# Nanobody variants against bleomycin resistance protein

The target is bleomycin resistance protein from Pseudomonadota: MHLARAIPIIRIFSEQKAREFYVDFLGFTVEWEHRFDENFPLYAQVRRSDLILHLSEHHGDATPGSTIFVPMHDIDALHAELQRKDYKYGKPGVETLPWGRVLETVDPFGNRIRFCESPKGE

The starting nanobody, numbered sequentially along its chain, is: EVQLVESGGGLVQPGRSLTLSCAASGSISSFSPAGWYRQAPGKQRELVAAIVFDEAYYADSVKGRFTISRDNAKNSIYLQMNSLRPEDTALYYCARIRLGEELEQYWGQGTQVTVSS

Predicted structure:
């Protein structure tokens, strides 16, 4: 038996605000979208690098205010990228903790992504 | 290899009830999002009801009269249609969605519902 990587389902409440955060700010690409009809809730798959997320406007798909932990390399490059963007919801800094250097983002709906680069012999 | 088979359509008088069934075979989860659509002659296909996980959604025209439900053991979805009206006359389609690395949508062949005096 093989379990593949998880795909977090993130609760969103506005397609426009989700695109501003995940696509324009965090640089995700939308791979596909689904709606049962024009005015019904959106479900979308977004990707950046090996990270895949599902963004859902459906009630009950996910609890709002979730947190995911994302191991990564080159956290200073990500930080510099985000600092150059004009994003009105605030820009995260990098914090040094015993388990690594952490950059935490918060989307407009209260969901968080904690990007973390390990402290391996720098 | 996913097949959807609708049943339960027919001719009924206004005010009566029908239950539509849609059984899925093949490799699709019984928890996959599902919906009922209908298309009347000369009109565009419209969503009637959908079920996503444990939440049901309804078109305004059928709220309070129609109920979507699911039986996970039989990998089937149902549409209970009460207080039927002539404007409910249509070909009713079942749809199932696989939300994986690629989006896949499957359709049944449809079952006719005719409501007339």
């Amino acid at each position: 038996m093989h379990l593949a990587r998880a795909i977090p389902i993130i609760r969103i409440f506005s397609e426009q605000k989700a695109r501003e955060f995940y696509v324009d700010f965090l640089g995700f690409t939308v791979e596909w979208e689904h709606r049962f009809d024009e005015n019904f809730p959106l479900y979308a798959q977004v990707r950046r690098s090996d990270l895949i997320l599902h963004l859902s406007e459906h009630h009950g798909d996910a609890t709002p205010g979730s947190t995911i932990f994302v191991p990564m390399h080159d956290i200073d490059a990500l930080h510099a990228e985000l600092q150059r963007k004009d994003y009105k919801y605030g820009k995260p800094g990098v914090e040094t903790l015993p388990w690594g250097r952490v950059l935490e983002t918060v989307d407009p709906f209260g969901n968080r992504i904690r990007f973390c680069e390990s402290p391996k012999g720098e | 290899e996913v097949q959807l088979v609708e049943s339960g359509g027919g001719l009924v008088q206004p005010g009566r009830s029908l239950t539509l069934s849609c059984a899925a075979s093949g490799s699709i989860s019984s928890f996959s999002p599902a919906g009922w659509y209908r298309q009347a002659p000369g009109k565009q296909r419209e969503l009637v009801a959908a079920i996503v996980f444990d939440e049901a959604y309804y078109a305004d025209s059928v709220k309070g009269r129609f109920t979507i439900s699911r039986d996970n053991a039989k990998n089937s979805i149902y549409l209970q249609m009460n207080s039927l009206r002539p404007e409910d006359t249509a070909l009713y389609y079942c749809a199932r969605i696989r939300l994986g690395e690629e989006l896949e949508q499957y359709w049944g062949q449809g079952t006719q519902v005719t409501v007339s005096s």

All structures and outcomes here come from computation, not from laboratory measurement.

## 1. L99W

Replacing leucine with tryptophan at position 99, in the nanobody's CDR3 loop, gives a better predicted binder. The leucine rests against the target's W32 and Y43. Tryptophan keeps those neighbors, extends to target H34 and H58, and forms a hydrogen bond with H34. Its broad ring and polar NH probably suit this aromatic patch better than a smaller, purely nonpolar side chain. This mutant becomes the parent sequence.

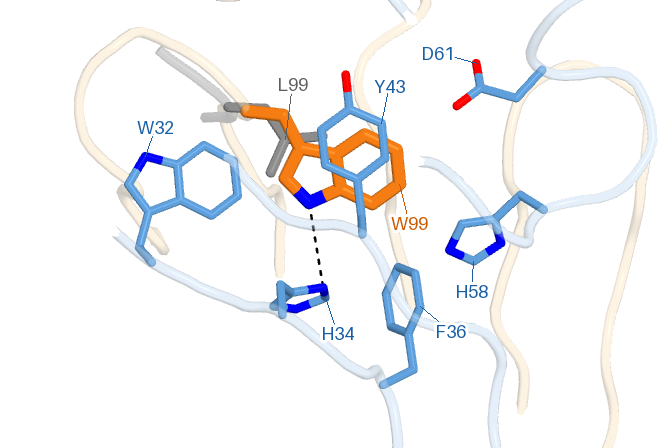
L99W, with the old side chain in gray, the new one in orange, and target residues including W32, H34, Y43 and H58 in blue. The close-ups each come from a single predicted structure, whose polar contacts are dashed; a bond that most other predictions lack is treated as absent in the text.

## 2. W99Y

With W99Y, predicted affinity stays about the same. Tyrosine gives up tryptophan's contact with target H58, but still lies against W32, H34 and Y43 and hydrogen-bonds to H34. The reach to H58 thus seems dispensable when a polar aromatic ring covers the rest of the patch. The parent sequence keeps W99.

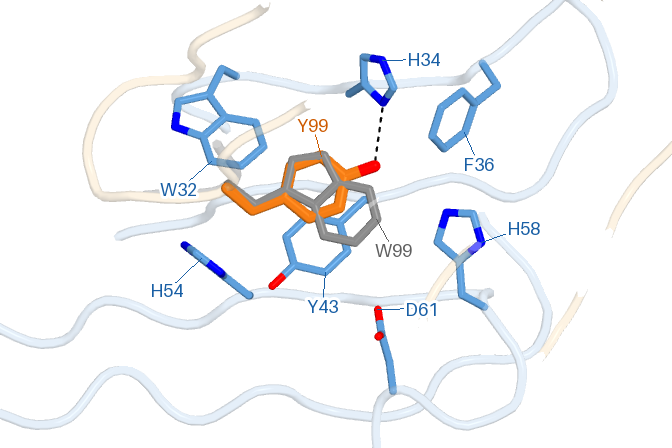
W99Y beside target residues W32, H34, Y43 and H58.

## 3. F53S and W99L

The mutant combining F53S in CDR2 with W99L comes out behind in the prediction. Serine replaces phenylalanine's packing against target D61 with a hydrogen bond, and also meets target G60. Leucine at 99 loses the target's H34 and H58. Undoing the first substitution could explain the decline by itself, so the effect of serine is unclear. Neither substitution is kept.

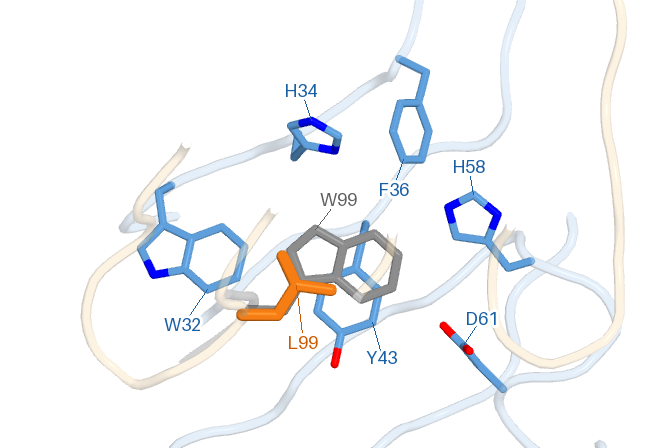
W99L among target residues W32, H34, Y43 and H58.

## 4. E55D and W99Y

Pairing E55D in CDR2 with W99Y leaves the prediction essentially level. The shorter aspartate hydrogen-bonds to target H59, which glutamate only leans against, while tyrosine behaves as it does in mutant 2. Since W99Y alone is also neutral, the added bond appears to bring little net benefit. The parent sequence is unchanged.

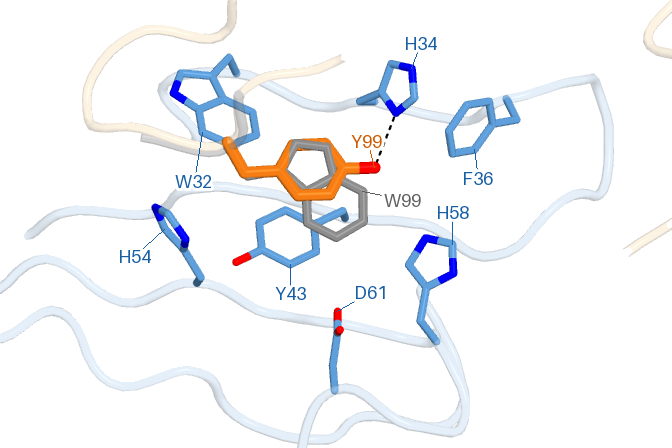
W99Y, shown with the target's W32, H34, Y43 and H58.

## 5. A50P and I97G

Predicted affinity decreases sharply with A50P in CDR2 and I97G in CDR3. Proline retains alanine's contact with target F36 and adds F40, but glycine has no side chain to replace isoleucine against target H34 and F36. The binder's P33 also loses F36, its framework residue Y37 loses a hydrogen bond to the F36 backbone, and its F53 leaves target D61.

New contacts, from binder W99 to F36 and binder E55 to the target's H59 backbone, do not compensate. A disturbed fit around F36 is a plausible cause, though either substitution could be responsible. Both are dropped.

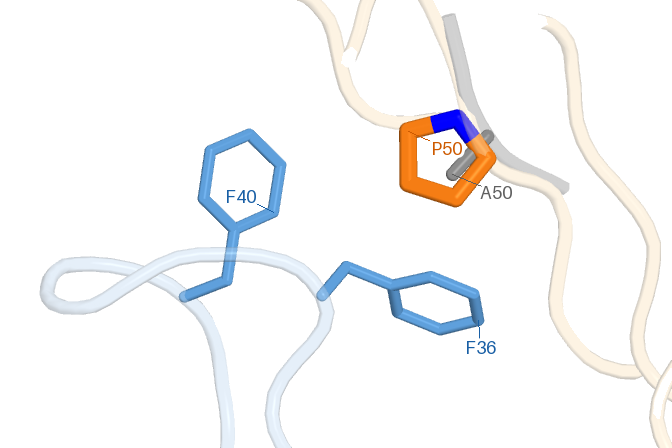
A50P next to target residues F36 and F40.

## 6. P33S and I97L

With P33S in CDR1 and I97L, the nanobody is far less likely to bind, by the model. In the parent sequence, both positions touch target F36, and I97 also meets target H34. The mutant cannot be placed reliably on the target, so its contacts are unknown. Losing proline's rigidity or changing the branching at 97 might spoil the fit around F36. The parent sequence stands.

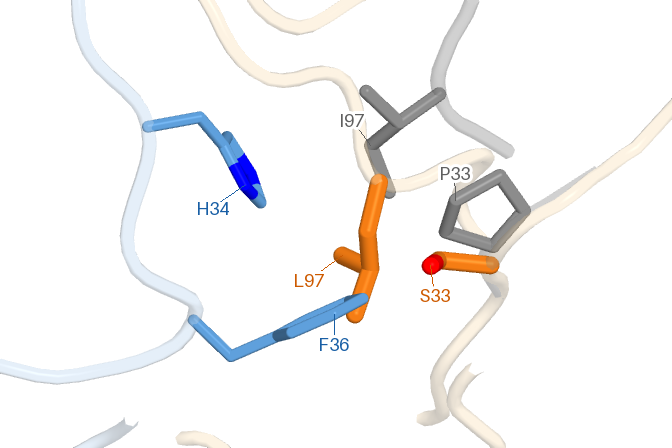
I97L and P33S near target H34 and F36, with the mutant overlaid on the parent's pose.

## 7. W99F and L103I

Two conservative CDR3 substitutions, W99F and L103I, yield a poorer predicted binder. Phenylalanine still sits against target W32, H34 and Y43, but loses H58 and has no polar group to bond with H34. Isoleucine at 103 touches target W32 and H34, just as leucine does. The missing hydrogen bond is a reasonable suspect, although the altered shape at 103 could matter too. Neither is carried forward.

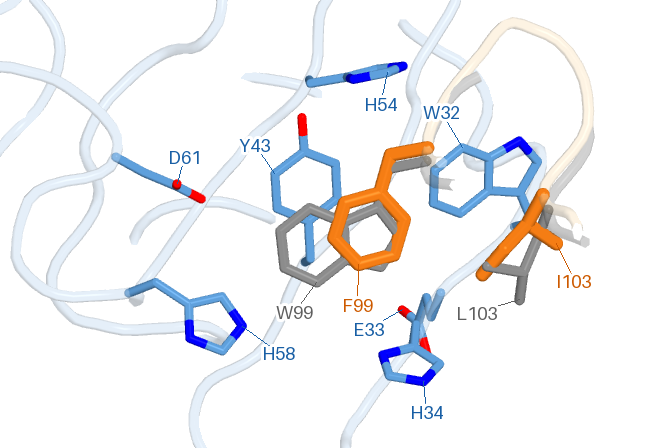
W99F and L103I with target residues including W32, H34 and Y43.

## 8. A50Y and W99L

Together, A50Y and W99L lower predicted affinity. Tyrosine at 50 reaches beyond target F36 to F40 and H58, and binder Y37 gains packing against F36. Meanwhile, binder Y57 loses its contact with target P41 and its hydrogen bond to H58, and leucine at 99 again gives up H34 and H58. Because leucine is already the poorer choice at 99, this mutant says little about tyrosine at 50. It is set aside.

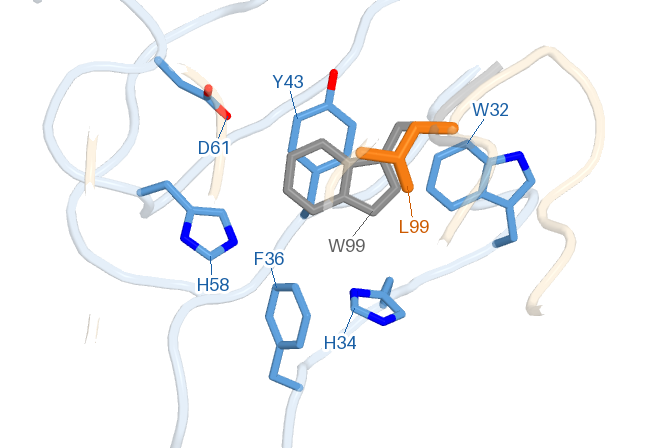
W99L, shown with the target's W32, H34, Y43 and H58.

## 9. E55D and W99R

The E55D and W99R mutant falls behind the parent sequence in the prediction. Aspartate hydrogen-bonds to target H59 and the G60 backbone. Arginine stays against target W32 and Y43 and forms a salt bridge with D61, but loses H34 and H58. As E55D appears neutral in mutant 4, arginine is the likelier cause: a charge pair seems a poor trade for a ring bonded to H34. Both substitutions are discarded.

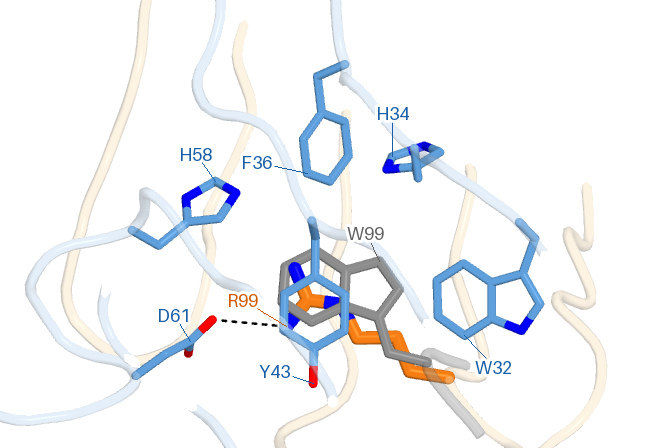
W99R near target residues W32, H34, Y43 and D61.

## 10. W99A

On its own, W99A makes a much poorer predicted binder. Alanine's methyl group reaches only target W32, leaving H34, Y43 and H58 behind. The effect spreads: binder F53 loses target D61, and the backbone of binder G100 loses its hydrogen bond to W32. A large side chain at 99 probably both covers the aromatic patch and steadies its neighbors. W99 stays.

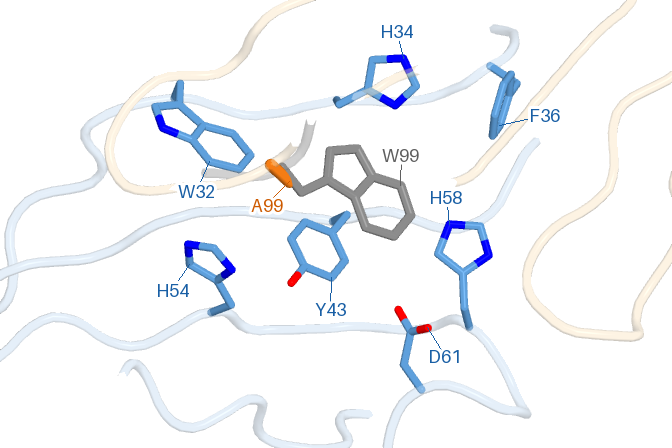
W99A among target residues W32, H34, Y43 and H58.

## 11. F53T and G100L

Combining F53T with G100L causes a large drop in predicted affinity. In the parent sequence, F53 lies against target D61 and the G100 backbone bonds to target W32. The model finds no dependable arrangement for the mutant. Glycine fits tight spaces and allows unusual backbone angles, so leucine may crowd or reshape CDR3, but a contribution from threonine cannot be excluded. Neither is retained.

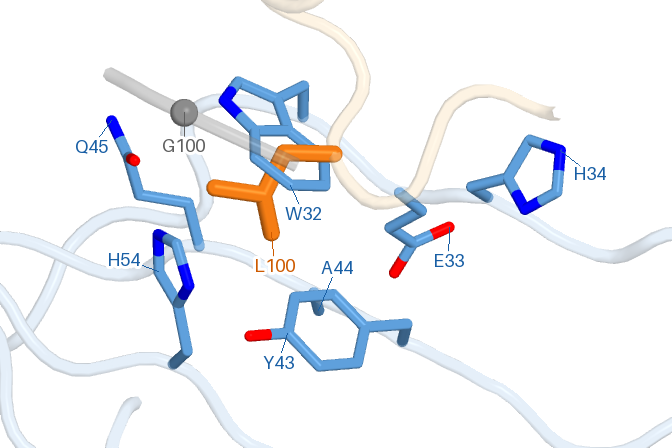
G100L near target W32, Y43, Q45 and H54, with the mutant superimposed on the parent's pose.

## 12. F31K and W99Y

The mutant carrying F31K in CDR1 and W99Y comes out ahead in the prediction. Tyrosine again engages target W32, H34 and Y43, with a hydrogen bond to H34. Binder F53 gains target H58, binder Y57 loses its bond to that residue, and the binder's G100 backbone switches its hydrogen bond from target W32 to H54.

W99Y alone is neutral, which points to F31K, at least alongside tyrosine. Yet neither phenylalanine nor lysine at 31 makes lasting contact with the target, so direct contacts do not explain the gain. Both substitutions enter the parent sequence.

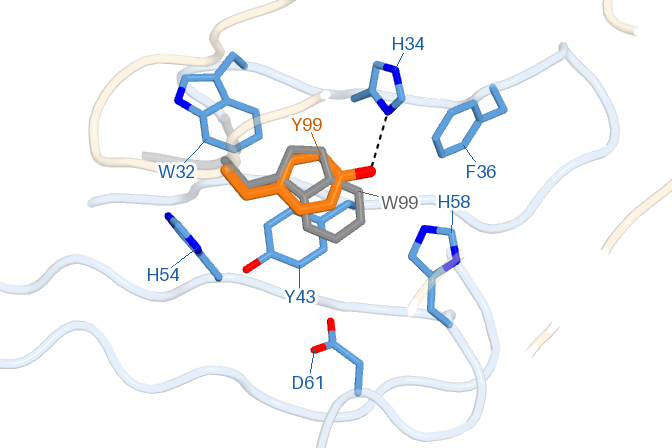
W99Y with target residues W32, H34, Y43, H54 and H58.

## 13. V52A and Y99L

By the model, V52A in CDR2 together with Y99L makes binding less likely. Valine fits against target F36 and H58, which alanine only grazes. Leucine at 99 loses target H34, and binder G100 loses its bond to target H54. Binder F53 gains target Y43 and binder Y57 regains its bond to H58, but the thinner packing at the substituted positions may outweigh this. The parent sequence keeps V52 and Y99.

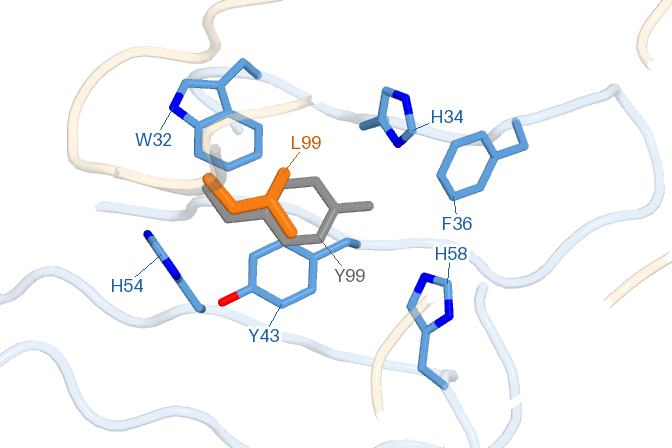
Y99L beside target residues W32, H34, Y43 and H54.

## 14. G100A and E101D

Predicted affinity decreases with the adjacent CDR3 substitutions G100A and E101D. Alanine only brushes target W32, Q45 and H54, and the backbone bond to H54 disappears. Aspartate preserves the backbone bonds from 101 to W32 and Q45, but loses glutamate's salt bridge with target R5 and its contact with I7. The charge is the same, so the shorter reach probably explains those losses. Either substitution may account for the outcome, and both are dropped.

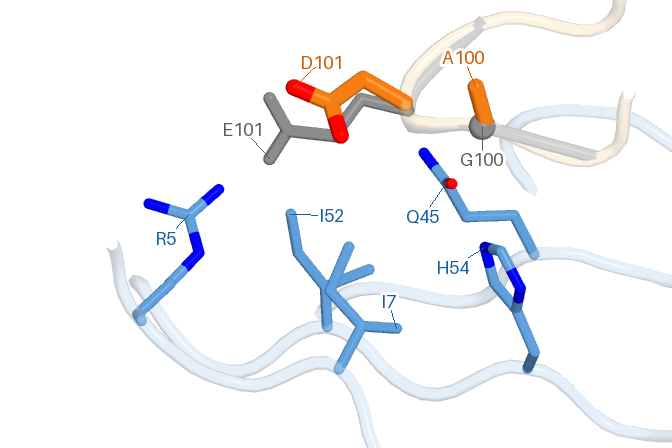
E101D and G100A with target residues R5, I7, Q45 and H54.

## 15. P33M and L103H

P33M with L103H finishes far behind in the prediction. The parent's proline contacts target F36, and its leucine lies against target W32 and H34. The modelled complex is too uncertain to show what the replacements do. Methionine is longer and more flexible than proline, and histidine is more polar than leucine, so either could upset a close nonpolar fit. Neither is kept.

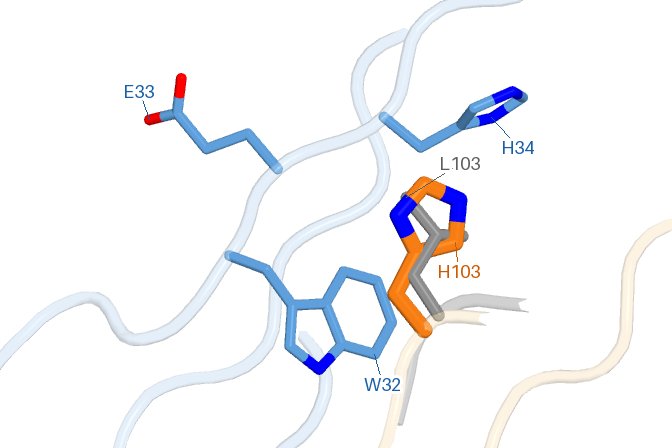
L103H near target residues W32, E33 and H34.

## 16. F53N and E102R

Predicted affinity increases with F53N and the CDR3 substitution E102R. Phenylalanine at 53 rests against target H58 and D61, whereas asparagine hydrogen-bonds to D61 and the H59 backbone and sits against G60. A small amide seems well matched to this polar loop. Position 102 only skims target W32 before and after, but its charge reversal could act at a distance, so the credit cannot be divided. Both substitutions join the parent sequence.

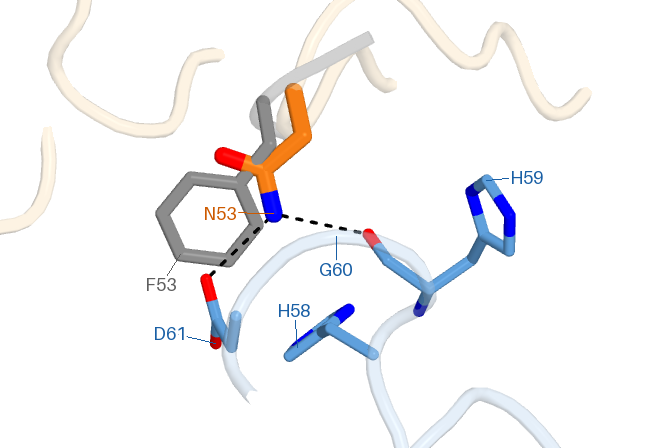
F53N beside target residues H58, H59, G60 and D61.

## 17. E55R and Y99N

The mutant with E55R and Y99N is a far poorer predicted binder. Arginine makes fuller contact with target H59 than glutamate does. Asparagine at 99 keeps target W32 and Y43, but loses both the packing and the hydrogen bond with H34. This fits the idea that polarity without a ring is insufficient at 99, though reversing the charge at 55 may also cost something. The parent sequence is unchanged.

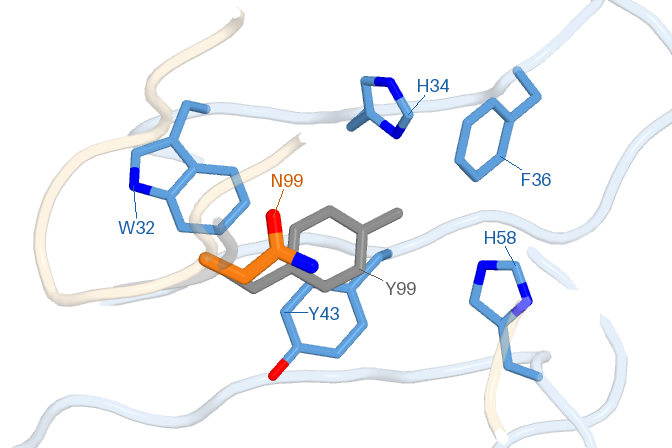
Y99N among target residues W32, H34 and Y43.

## 18. V52G and N53Q

With V52G and N53Q, the nanobody is less likely to bind, by the model. Glycine loses valine's contacts with target F36 and H58. Glutamine has the same amide as asparagine on a longer arm, yet it loses the hydrogen bonds and only lightly touches target G60 and D61. A new bond from binder D54 to target H59 apparently cannot offset the combined losses. Neither substitution goes forward.

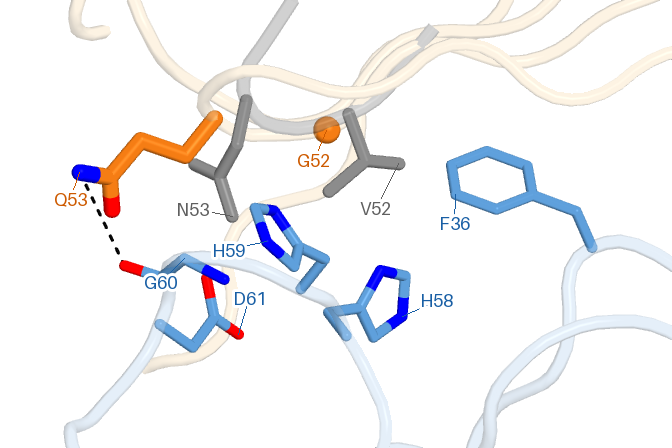
N53Q and V52G with target residues F36, H58, H59, G60 and D61.

## 19. I97Y

I97Y makes no appreciable difference to predicted affinity. Tyrosine lies against target H34 and F36, as isoleucine does. The position seems to have room for a ring, but the extra bulk and hydroxyl find no new partner. The parent sequence keeps I97.

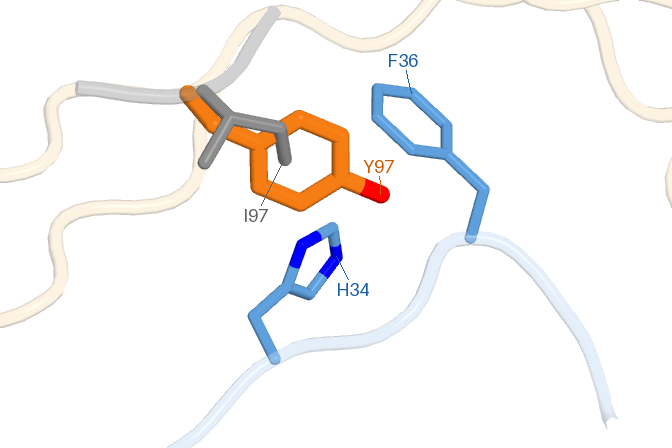
I97Y next to target residues H34 and F36.

## What the predictions favor

The best design overall is mutant 16. It differs from the start by F31K, F53N, L99Y and E102R, and is a far better predicted binder with a confidently modelled interface.

Its sequence is: EVQLVESGGGLVQPGRSLTLSCAASGSISSKSPAGWYRQAPGKQRELVAAIVNDEAYYADSVKGRFTISRDNAKNSIYLQMNSLRPEDTALYYCARIRYGERLEQYWGQGTQVTVSS

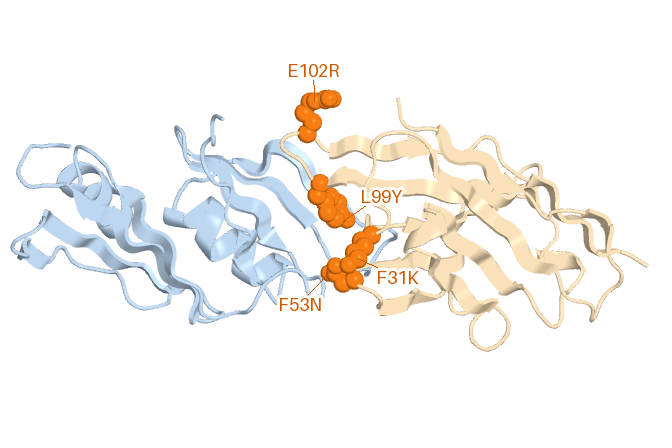
The final complex, with the target in pale blue, the nanobody in pale orange, and side chains that differ from the start as orange spheres.

The clearest preference is at binder position 99, facing the target's W32, H34 and Y43. The predictions favor an aromatic ring that can also hydrogen-bond to H34, with tyrosine and tryptophan about equal. Leucine does worse than tryptophan, and alanine much worse. Binder L103 adds nonpolar contact to the same patch.

Target F36 is surrounded by the binder's nonpolar P33, L47, A50, V52 and I97, while binder Y37 bonds to its backbone and Y57 covers nearby target F40 and P41. Tyrosine is tolerated at 97. Mutants that replace P33 or shrink 52 or 97 all fall behind, though each carries a second substitution.

At the polar edges, the favored design uses a short amide at 53 for the target's H59 to D61 loop, glycine at 100 for a close backbone approach, and glutamate at 101 to reach target R5. It also carries K31 and R102, whose roles the contacts leave unexplained. These preferences come from paired substitutions and are less certain.

Overall, the predictions argue against giving up the polar ring at 99, thinning the packing around target F36, or adding a side chain at 100, and against assuming that an extra hydrogen bond or salt bridge will make up for lost packing.